The target was a MaoC-like domain protein: MTSPGLHVANPDGFWLDDLAVGMRFHSPVVLLREEDIIAFAEQFDPQTFHLSVTAARDSFFAGLAASGWHTAALSMKLLAQALPLATGIIGKGVEIEWPSPTRPNDELGVVARIDTITPSKSRPGRGSITVGYQTLNQNGDIRQRARITLIGWRRDVGAQAAAPGAESGEKAIKRGESR

The starting design was a 75-residue minibinder: MVKLLSKVEVDDDILILIVEDDNGKRHKVKVEGEDVEEIKELVRKLTSDKSRRKIFDIASDGTVNIGGKEYKIID

Here is the predicted structure of the unmutated complex.
């Protein structure tokens, strides 16, 4: 069996052995504008309550709201910024809920927490990471609550496989134990 | 200008900040011990207020000044 070179998306990012349960990652903040809400909905979720301020006022949402899928896409962008895994965000599955509607002029940020790290028994140097993350606006309103299962690799496996292999790379940020 | 990209709470006594310098290069800065609480609060305000107080500076010797104290960049 041949393992093709493992891609290093973030050379100074976190490897599996750099992570510990309970670590929390905070993203930058992004401003969501009304025109962005409408543009996304026109393309991906064309509901009147995501497209028209006046129609939305009389809707379940009581005002213009971003599609939940728009909130999810922004949340993934913010998660990738908050948690720069060396091999990038490679998801096996995600559970999402939207506790409140995302609104024009929300200033959104993500806080992510490492919930579990489970080494693979059959694929040495690889593991599954479950990450709980929330997307909050400037007032602390939770717009999305999610949990994603990711794939990660230990540095020694990843760094040796990286192409063109210029990474110096067996440095651990953490104490490098306990998983 | 140094940008704060991510704040990583490892535990109560260890904080890692991911910063980007003027060349777009990213650095990890470890804060340990007694300084953690002060630095957590200082960078919390930058994140929540979106104000761009210039409290980060990268010196030529590979240190980052945060709030008047110097911290080493870790690889």
């Amino acid at each position: 069996m041949t393992s093709p070179g493992l891609h290093v998306a973030n050379p100074d990012g976190f490897w599996l052995d750099d992570l510990a349960v309970g670590m929390r990652f905070h993203s930058p903040v992004v401003l969501l504008r009304e025109e962005d809400i409408i543009a996304f909905a026109e393309q991906f979720d064309p509901q009147t309550f995501h497209l028209s301020v006046t129609a939305a006022r009389d809707s379940f949402f009581a005002g213009l709201a971003a599609s939940g899928w728009h909130t999810a896409a922004l949340s993934m962008k913010l998660l990738a910024q908050a948690l720069p895994l060396a091999t990038g965000i490679i998801g096996k599955g995600v559970e999402i809920e939207w506790p409140s509607p995302t609104r024009p002029n929300d200033e959104l940020g993500v806080v992510a927490r490492i919930d579990t790290i489970t080494p693979s028994k059959s694929r040495p140097g690889r593991g599954s990471i479950t990450v709980g993350y929330q997307t909050l606006n400037q007032n602390g309103d939770i717009r999305q609550r999610a949990r994603i299962t990711l794939i990660g690799w230990r540095r020694d496996v990843g760094a040796q496989a990286a192409a063109p292999g210029a990474e110096s790379g067996e440095k651990a940020i953490k104490r490098g134990e306990s998983r | 200008m140094v940008k704060l990209l991510s704040k990583v709470e490892v535990d109560d006594d260890i904080l890692i900040l991911i910063v980007e310098d003027d060349n777009g290069k990213r650095h990890k800065v470890k804060v340990e011990g007694e300084d953690v609480e002060e630095i957590k609060e200082l960078v919390r305000k930058l994140t929540s207020d979106k104000s761009r107080r210039k409290i980060f500076d990268i010196a030529s010797d590979g240190t980052v000044n945060i709030g008047g104290k110097e911290y080493k960049i870790i690889d």

The site centred on a target strand running through Arg24, Phe25 and His26, which paired with the binder's first strand. Around it, the target offered helical Gln81 and Ala82, nonpolar Phe14 and Pro84, and acidic Glu107. All structures and outcomes here were computed predictions, not experimental results.

## Round 1: Positions 28 and 75

The binder took arginine in place of Lys28 and glutamate in place of Asp75. Lys28 had hydrogen-bonded to the backbone of target Asp12 and Gly13 and leaned on Phe14; Asp75 had no lasting contact. Where these mutations were made, predicted affinity slipped, so the starting sequence remained the working design. No reliable bound pose emerged. Arginine's broad head may have suited those backbone groups poorly, but neither mutation was tested alone.

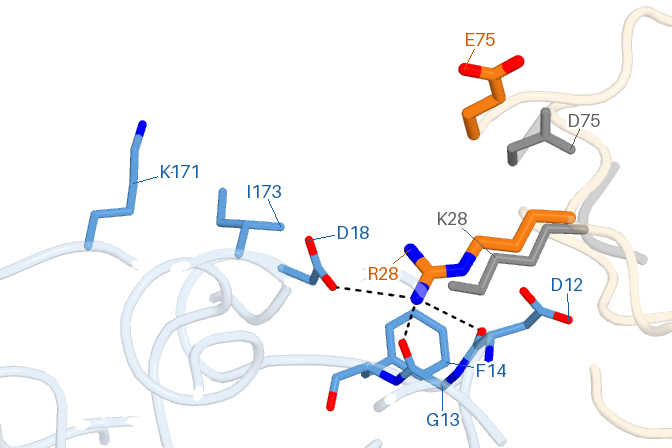
Arginine in place of Lys28 and glutamate in place of Asp75, with old side chains gray, new ones orange, and target residues including Asp12, Gly13 and Phe14 blue. Each close-up shows one of several predicted models, with close polar atoms joined by dashes; the text counts only contacts that most of the models share.

## Round 2: Positions 5, 6 and 28

Arginine in place of Lys28 returned, with aspartate in place of Leu5 and arginine in place of Ser6. On the first strand, Leu5 had grazed target His26 through Pro28 and Gln81, while Ser6 hydrogen-bonded to the backbone of His26 and Ala82. Computed affinity afterwards stood below that of the working design. The binder could not be placed confidently, perhaps because arginine was too large for the serine's niche.

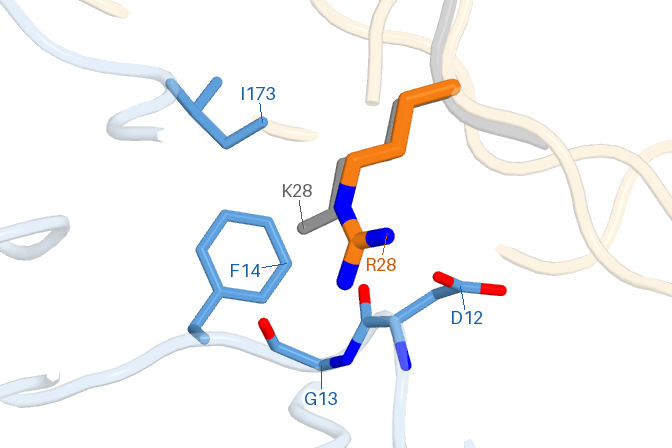
Arginine in place of Lys28, overlaid on the earlier pose, with target Asp12, Gly13 and Phe14.

## Round 3: Positions 5, 49 and 72

Here isoleucine in place of Leu5, proline in place of Asp49 and proline in place of Lys72 were examined. Leu5 had only skimmed the target, and the others made no steady contact. Modelled binding was enhanced, and all three entered the working design. Ile5 rested against target Gln81, and Pro49, in a loop, met target Val29 and Glu107; Pro72 stayed out of the interface. Exchanging an acid near Glu107 for a nonpolar ring plausibly helped, though the credit could not be divided.

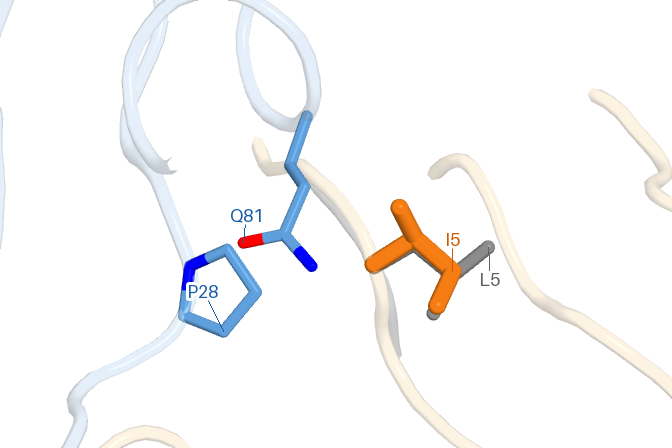
Isoleucine in place of Leu5, with target Pro28 and Gln81.

## Round 4: Positions 7, 47 and 48

Next came serine in place of Lys7, alanine in place of Thr47 and leucine in place of Ser48. Lys7 had paired with and lain against target His26, while Thr47 and Ser48 brushed target Val29 and Glu107 respectively. The combination seemed unfavorable to predicted binding and was dropped. Ser7 kept the backbone hydrogen bond but not the packing, and binder Ile5 lost its contact with Gln81 and Ser6 its bond to Ala82. A shorter side chain may have loosened the strand.

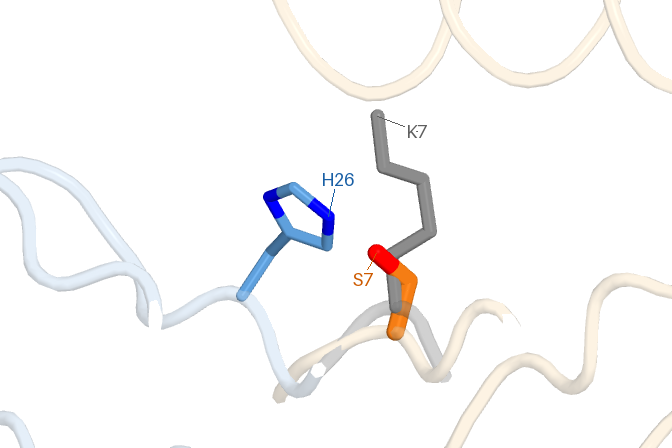
Serine in place of Lys7, with target His26.

## Round 5: Aspartate at position 9

The sole mutation was aspartate in place of Glu9. The glutamate had paired with the backbone of target Arg24, salt-bridged its side chain, hydrogen-bonded to His26 and packed against both. Due to this change, the modelled interaction was severely undermined, and no dependable pose remained. With charge conserved, the likely problem was reach, aspartate being one methylene shorter.

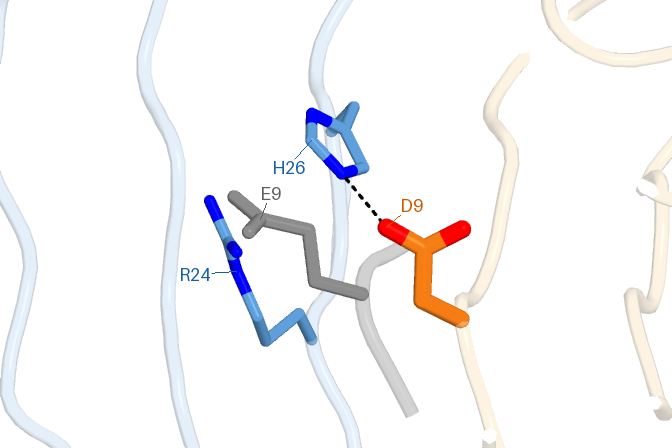
Aspartate in place of Glu9, with target Arg24 and His26.

## Round 6: Position 7

This round put leucine in place of Lys7, the strand partner of target His26. With that mutation, predicted affinity climbed, and Leu7 was kept. Both the backbone bond and the packing persisted, so the contacts alone did not explain the gain. Leucine may have covered the histidine ring with a less flexible, uncharged surface.

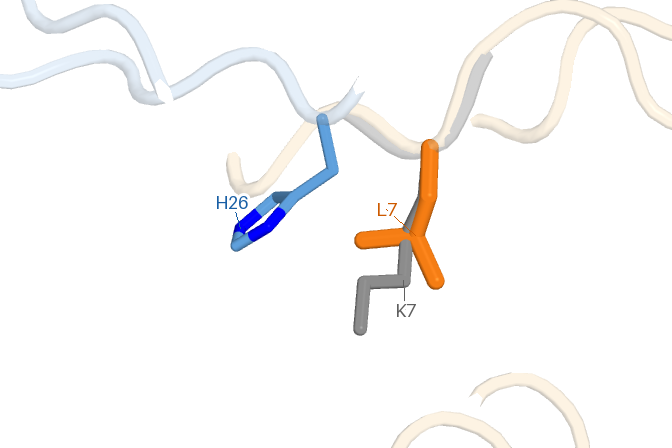
Leucine in place of Lys7, with target His26.

## Round 7: Positions 5 and 7

Leucine in place of Ile5 and alanine in place of Leu7 altered the residues lying against target Gln81 and His26. Computed affinity ended below that of the working design. Leu5 made only glancing contacts, and Ala7 retained just the backbone bond. As with serine, a small residue at position 7 probably left His26 uncovered.

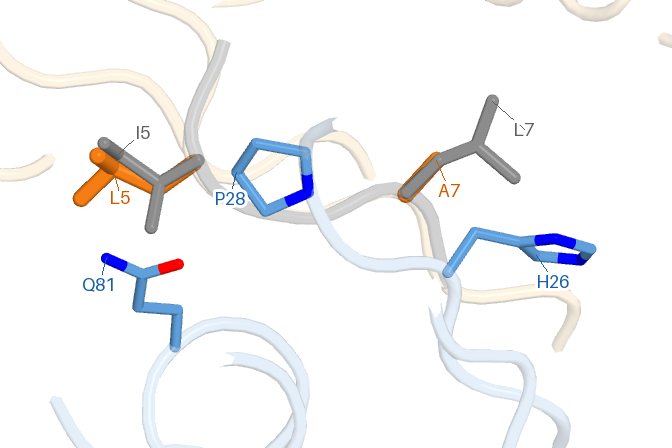
Leucine in place of Ile5 and alanine in place of Leu7, with target His26, Pro28 and Gln81.

## Round 8: Positions 9, 10 and 49

Aspartate in place of Glu9 was examined alongside tyrosine in place of Val10 and lysine in place of Pro49. On the target, Glu9 had held Arg24 and His26, Val10 had grazed Met23, and Pro49 had met Val29 and Glu107. Predicted binding was greatly diminished, with no trustworthy pose. Aspartate alone had done similar damage, so little could be inferred about its companions.

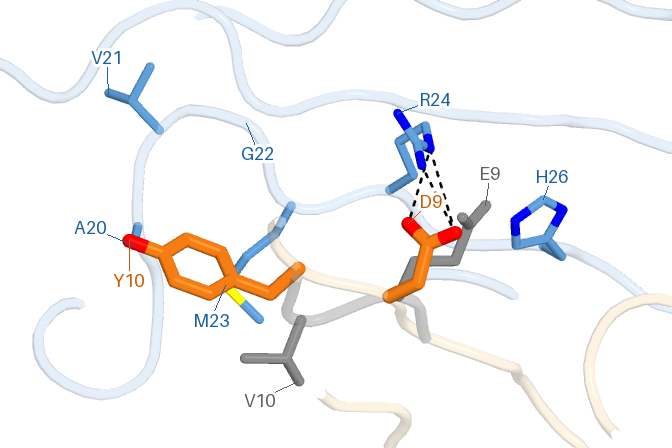
Aspartate in place of Glu9 and tyrosine in place of Val10, with target residues including Met23, Arg24 and His26.

## Round 9: Methionine at position 9

Methionine in place of Glu9 again changed the partner of target Arg24 and His26. Placed in the working design, it appeared strongly unfavorable to modelled binding, and the pose became uncertain. Methionine has length but no carboxylate, which suggested that reach alone was insufficient.

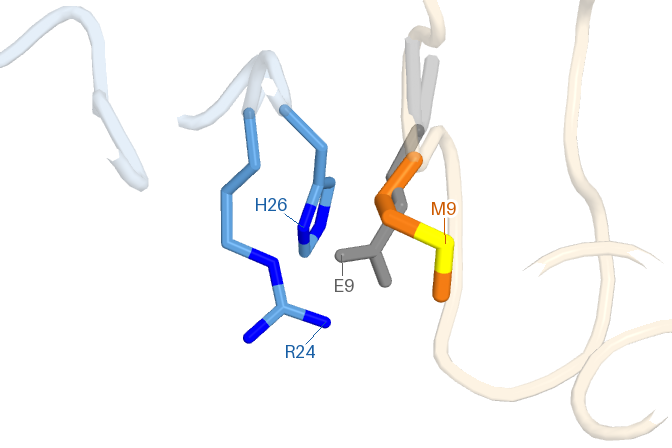
Methionine in place of Glu9, with target Arg24 and His26.

## Round 10: Positions 10 and 50

The binder received phenylalanine in place of Val10, which had brushed target Met23, and tyrosine in place of Lys50, which had salt-bridged target Glu107. Owing to this pair, the predicted interaction was badly weakened. No convincing pose was found; either the missing positive charge or aromatic bulk at position 10 could have been responsible.

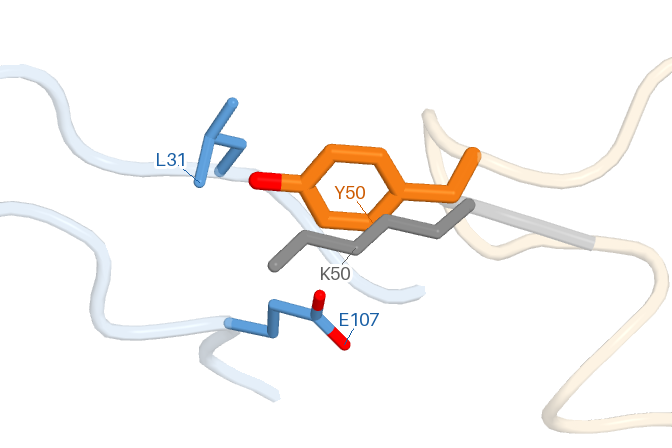
Tyrosine in place of Lys50, with target Leu31 and Glu107.

## Round 11: Position 48

Isoleucine went in place of Ser48, a loop residue then without steady target contact. Where this mutation was made, computed affinity fell. Ile48 found no partner either, and neighbouring Pro49 lost its packing against target Glu107. The branched side chain may have reshaped the loop.

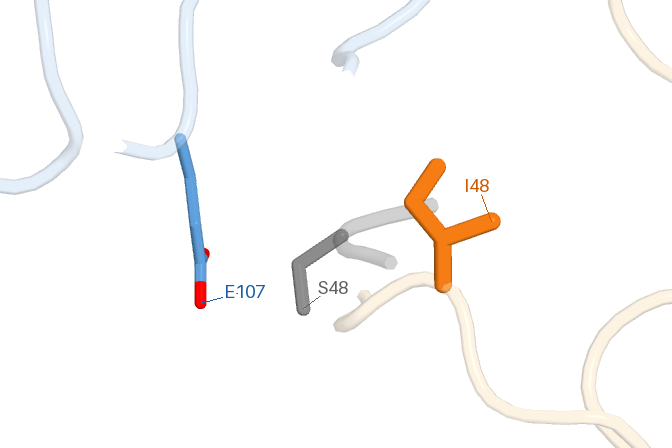
Isoleucine in place of Ser48, with target Glu107.

## Round 12: Positions 46 and 47

The binder's helix took alanine in place of Leu46, which had no lasting target contact, and alanine in place of Thr47, which had grazed target Val29. Predicted affinity afterwards stood far above that of the working design, and both were adopted. The alanines gained no contacts themselves, but Ser48 now hydrogen-bonded to target Glu107 and Pro49 reached target Leu31. Trimming the helix end probably let the following loop settle closer, although neither mutation was isolated.

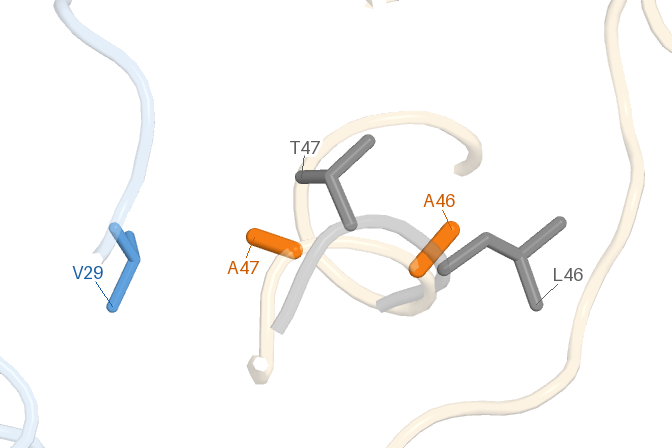
Alanine in place of both Leu46 and Thr47, with target Val29.

## Round 13: Positions 9, 27 and 48

Here the mutations were aspartate in place of Glu9, tyrosine in place of His27 and glutamine in place of Ser48. Glu9 had engaged target Arg24 and His26, Ser48 had bonded to Glu107, and His27 had no steady partner. Modelled binding was diminished. Asp9 kept only its backbone pairing, consistent with insufficient reach. The binder loop lost its hydrogen bond and salt bridge to Glu107 and its packing against Val30 and Leu31, though binder Lys28 gained contact with Phe14.

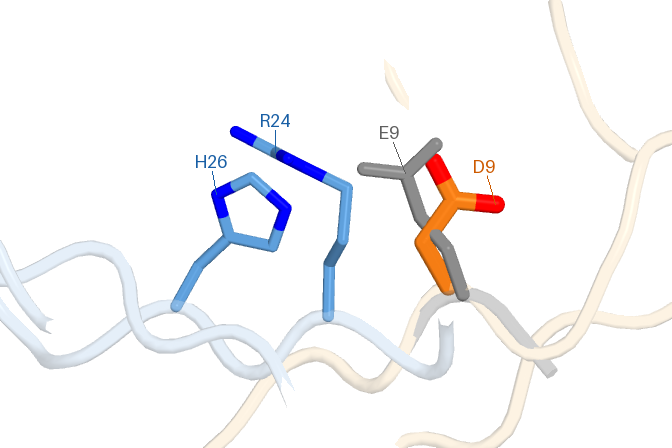
Aspartate in place of Glu9, with target Arg24 and His26.

## Round 14: Position 5

Serine went in place of Ile5, which had rested on target Gln81. The mutation seemed inconsequential for predicted binding, and Ile5 stayed. Ser5 only skimmed the surface, implying that the Gln81 packing contributed little in this design.

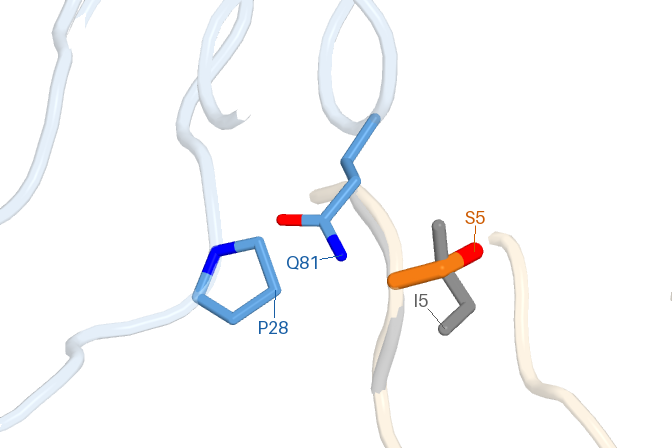
Serine in place of Ile5, with target Pro28 and Gln81.

## Round 15: Positions 9, 48 and 75

Aspartate in place of Glu9 and glutamine in place of Ser48 again altered the partners of target Arg24, His26 and Glu107. They came with asparagine in place of Asp75, which had sat near the like-charged target Asp12. Due to these mutations, the computed interaction was severely undermined. Asp9 retained only backbone pairing and Gln48 let go of Glu107, while Lys28 again met Phe14. Any relief of charge repulsion apparently could not compensate.

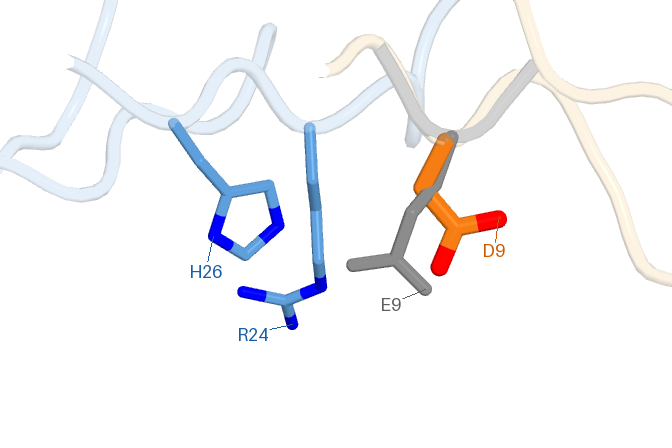
Aspartate in place of Glu9, beside target Arg24 and His26.

## What the target favored

The best design came from round 12, with predicted binding far above that of the start. It carried Ile5, Leu7, Ala46, Ala47, Pro49 and Pro72, and its interface was confidently modelled.

Its sequence was: MVKLISLVEVDDDILILIVEDDNGKRHKVKVEGEDVEEIKELVRKAASPKSRRKIFDIASDGTVNIGGKEYPIID

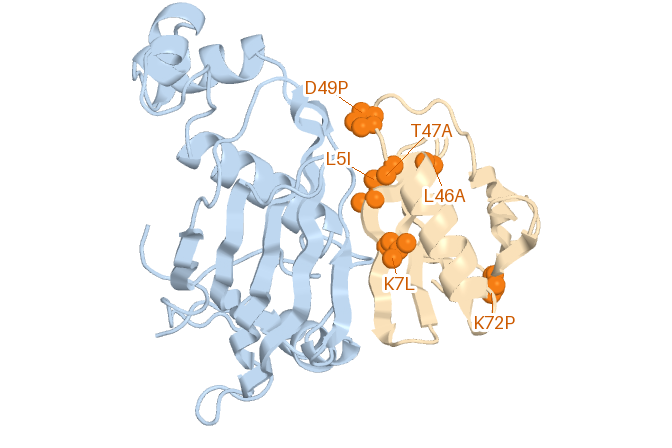
The final complex, with the target pale blue, the binder pale orange and side chains differing from the start as orange spheres.

The predictions favored a binder strand paired with target Arg24 through His26, with glutamate at position 9 for reach and charge, and leucine at position 7 against His26. Position 5 accepted isoleucine or serine. Binder Ser6 met Ala82, Val8 met Phe25, Ile18 met Phe14 and Pro84, and Lys28 bonded to the Asp12 backbone, though none was varied alone.

They also favored a close-fitting binder loop after alanines at 46 and 47: serine at 48 and lysine at 50 for target Glu107, and proline at 49 against target Val29 through Leu31. They disfavored aspartate or methionine at 9 and bulk at 48. On the weaker evidence of combined mutations, they also argued against small residues at 7, aromatics at 10, arginine at 28 and removing the charge at 50.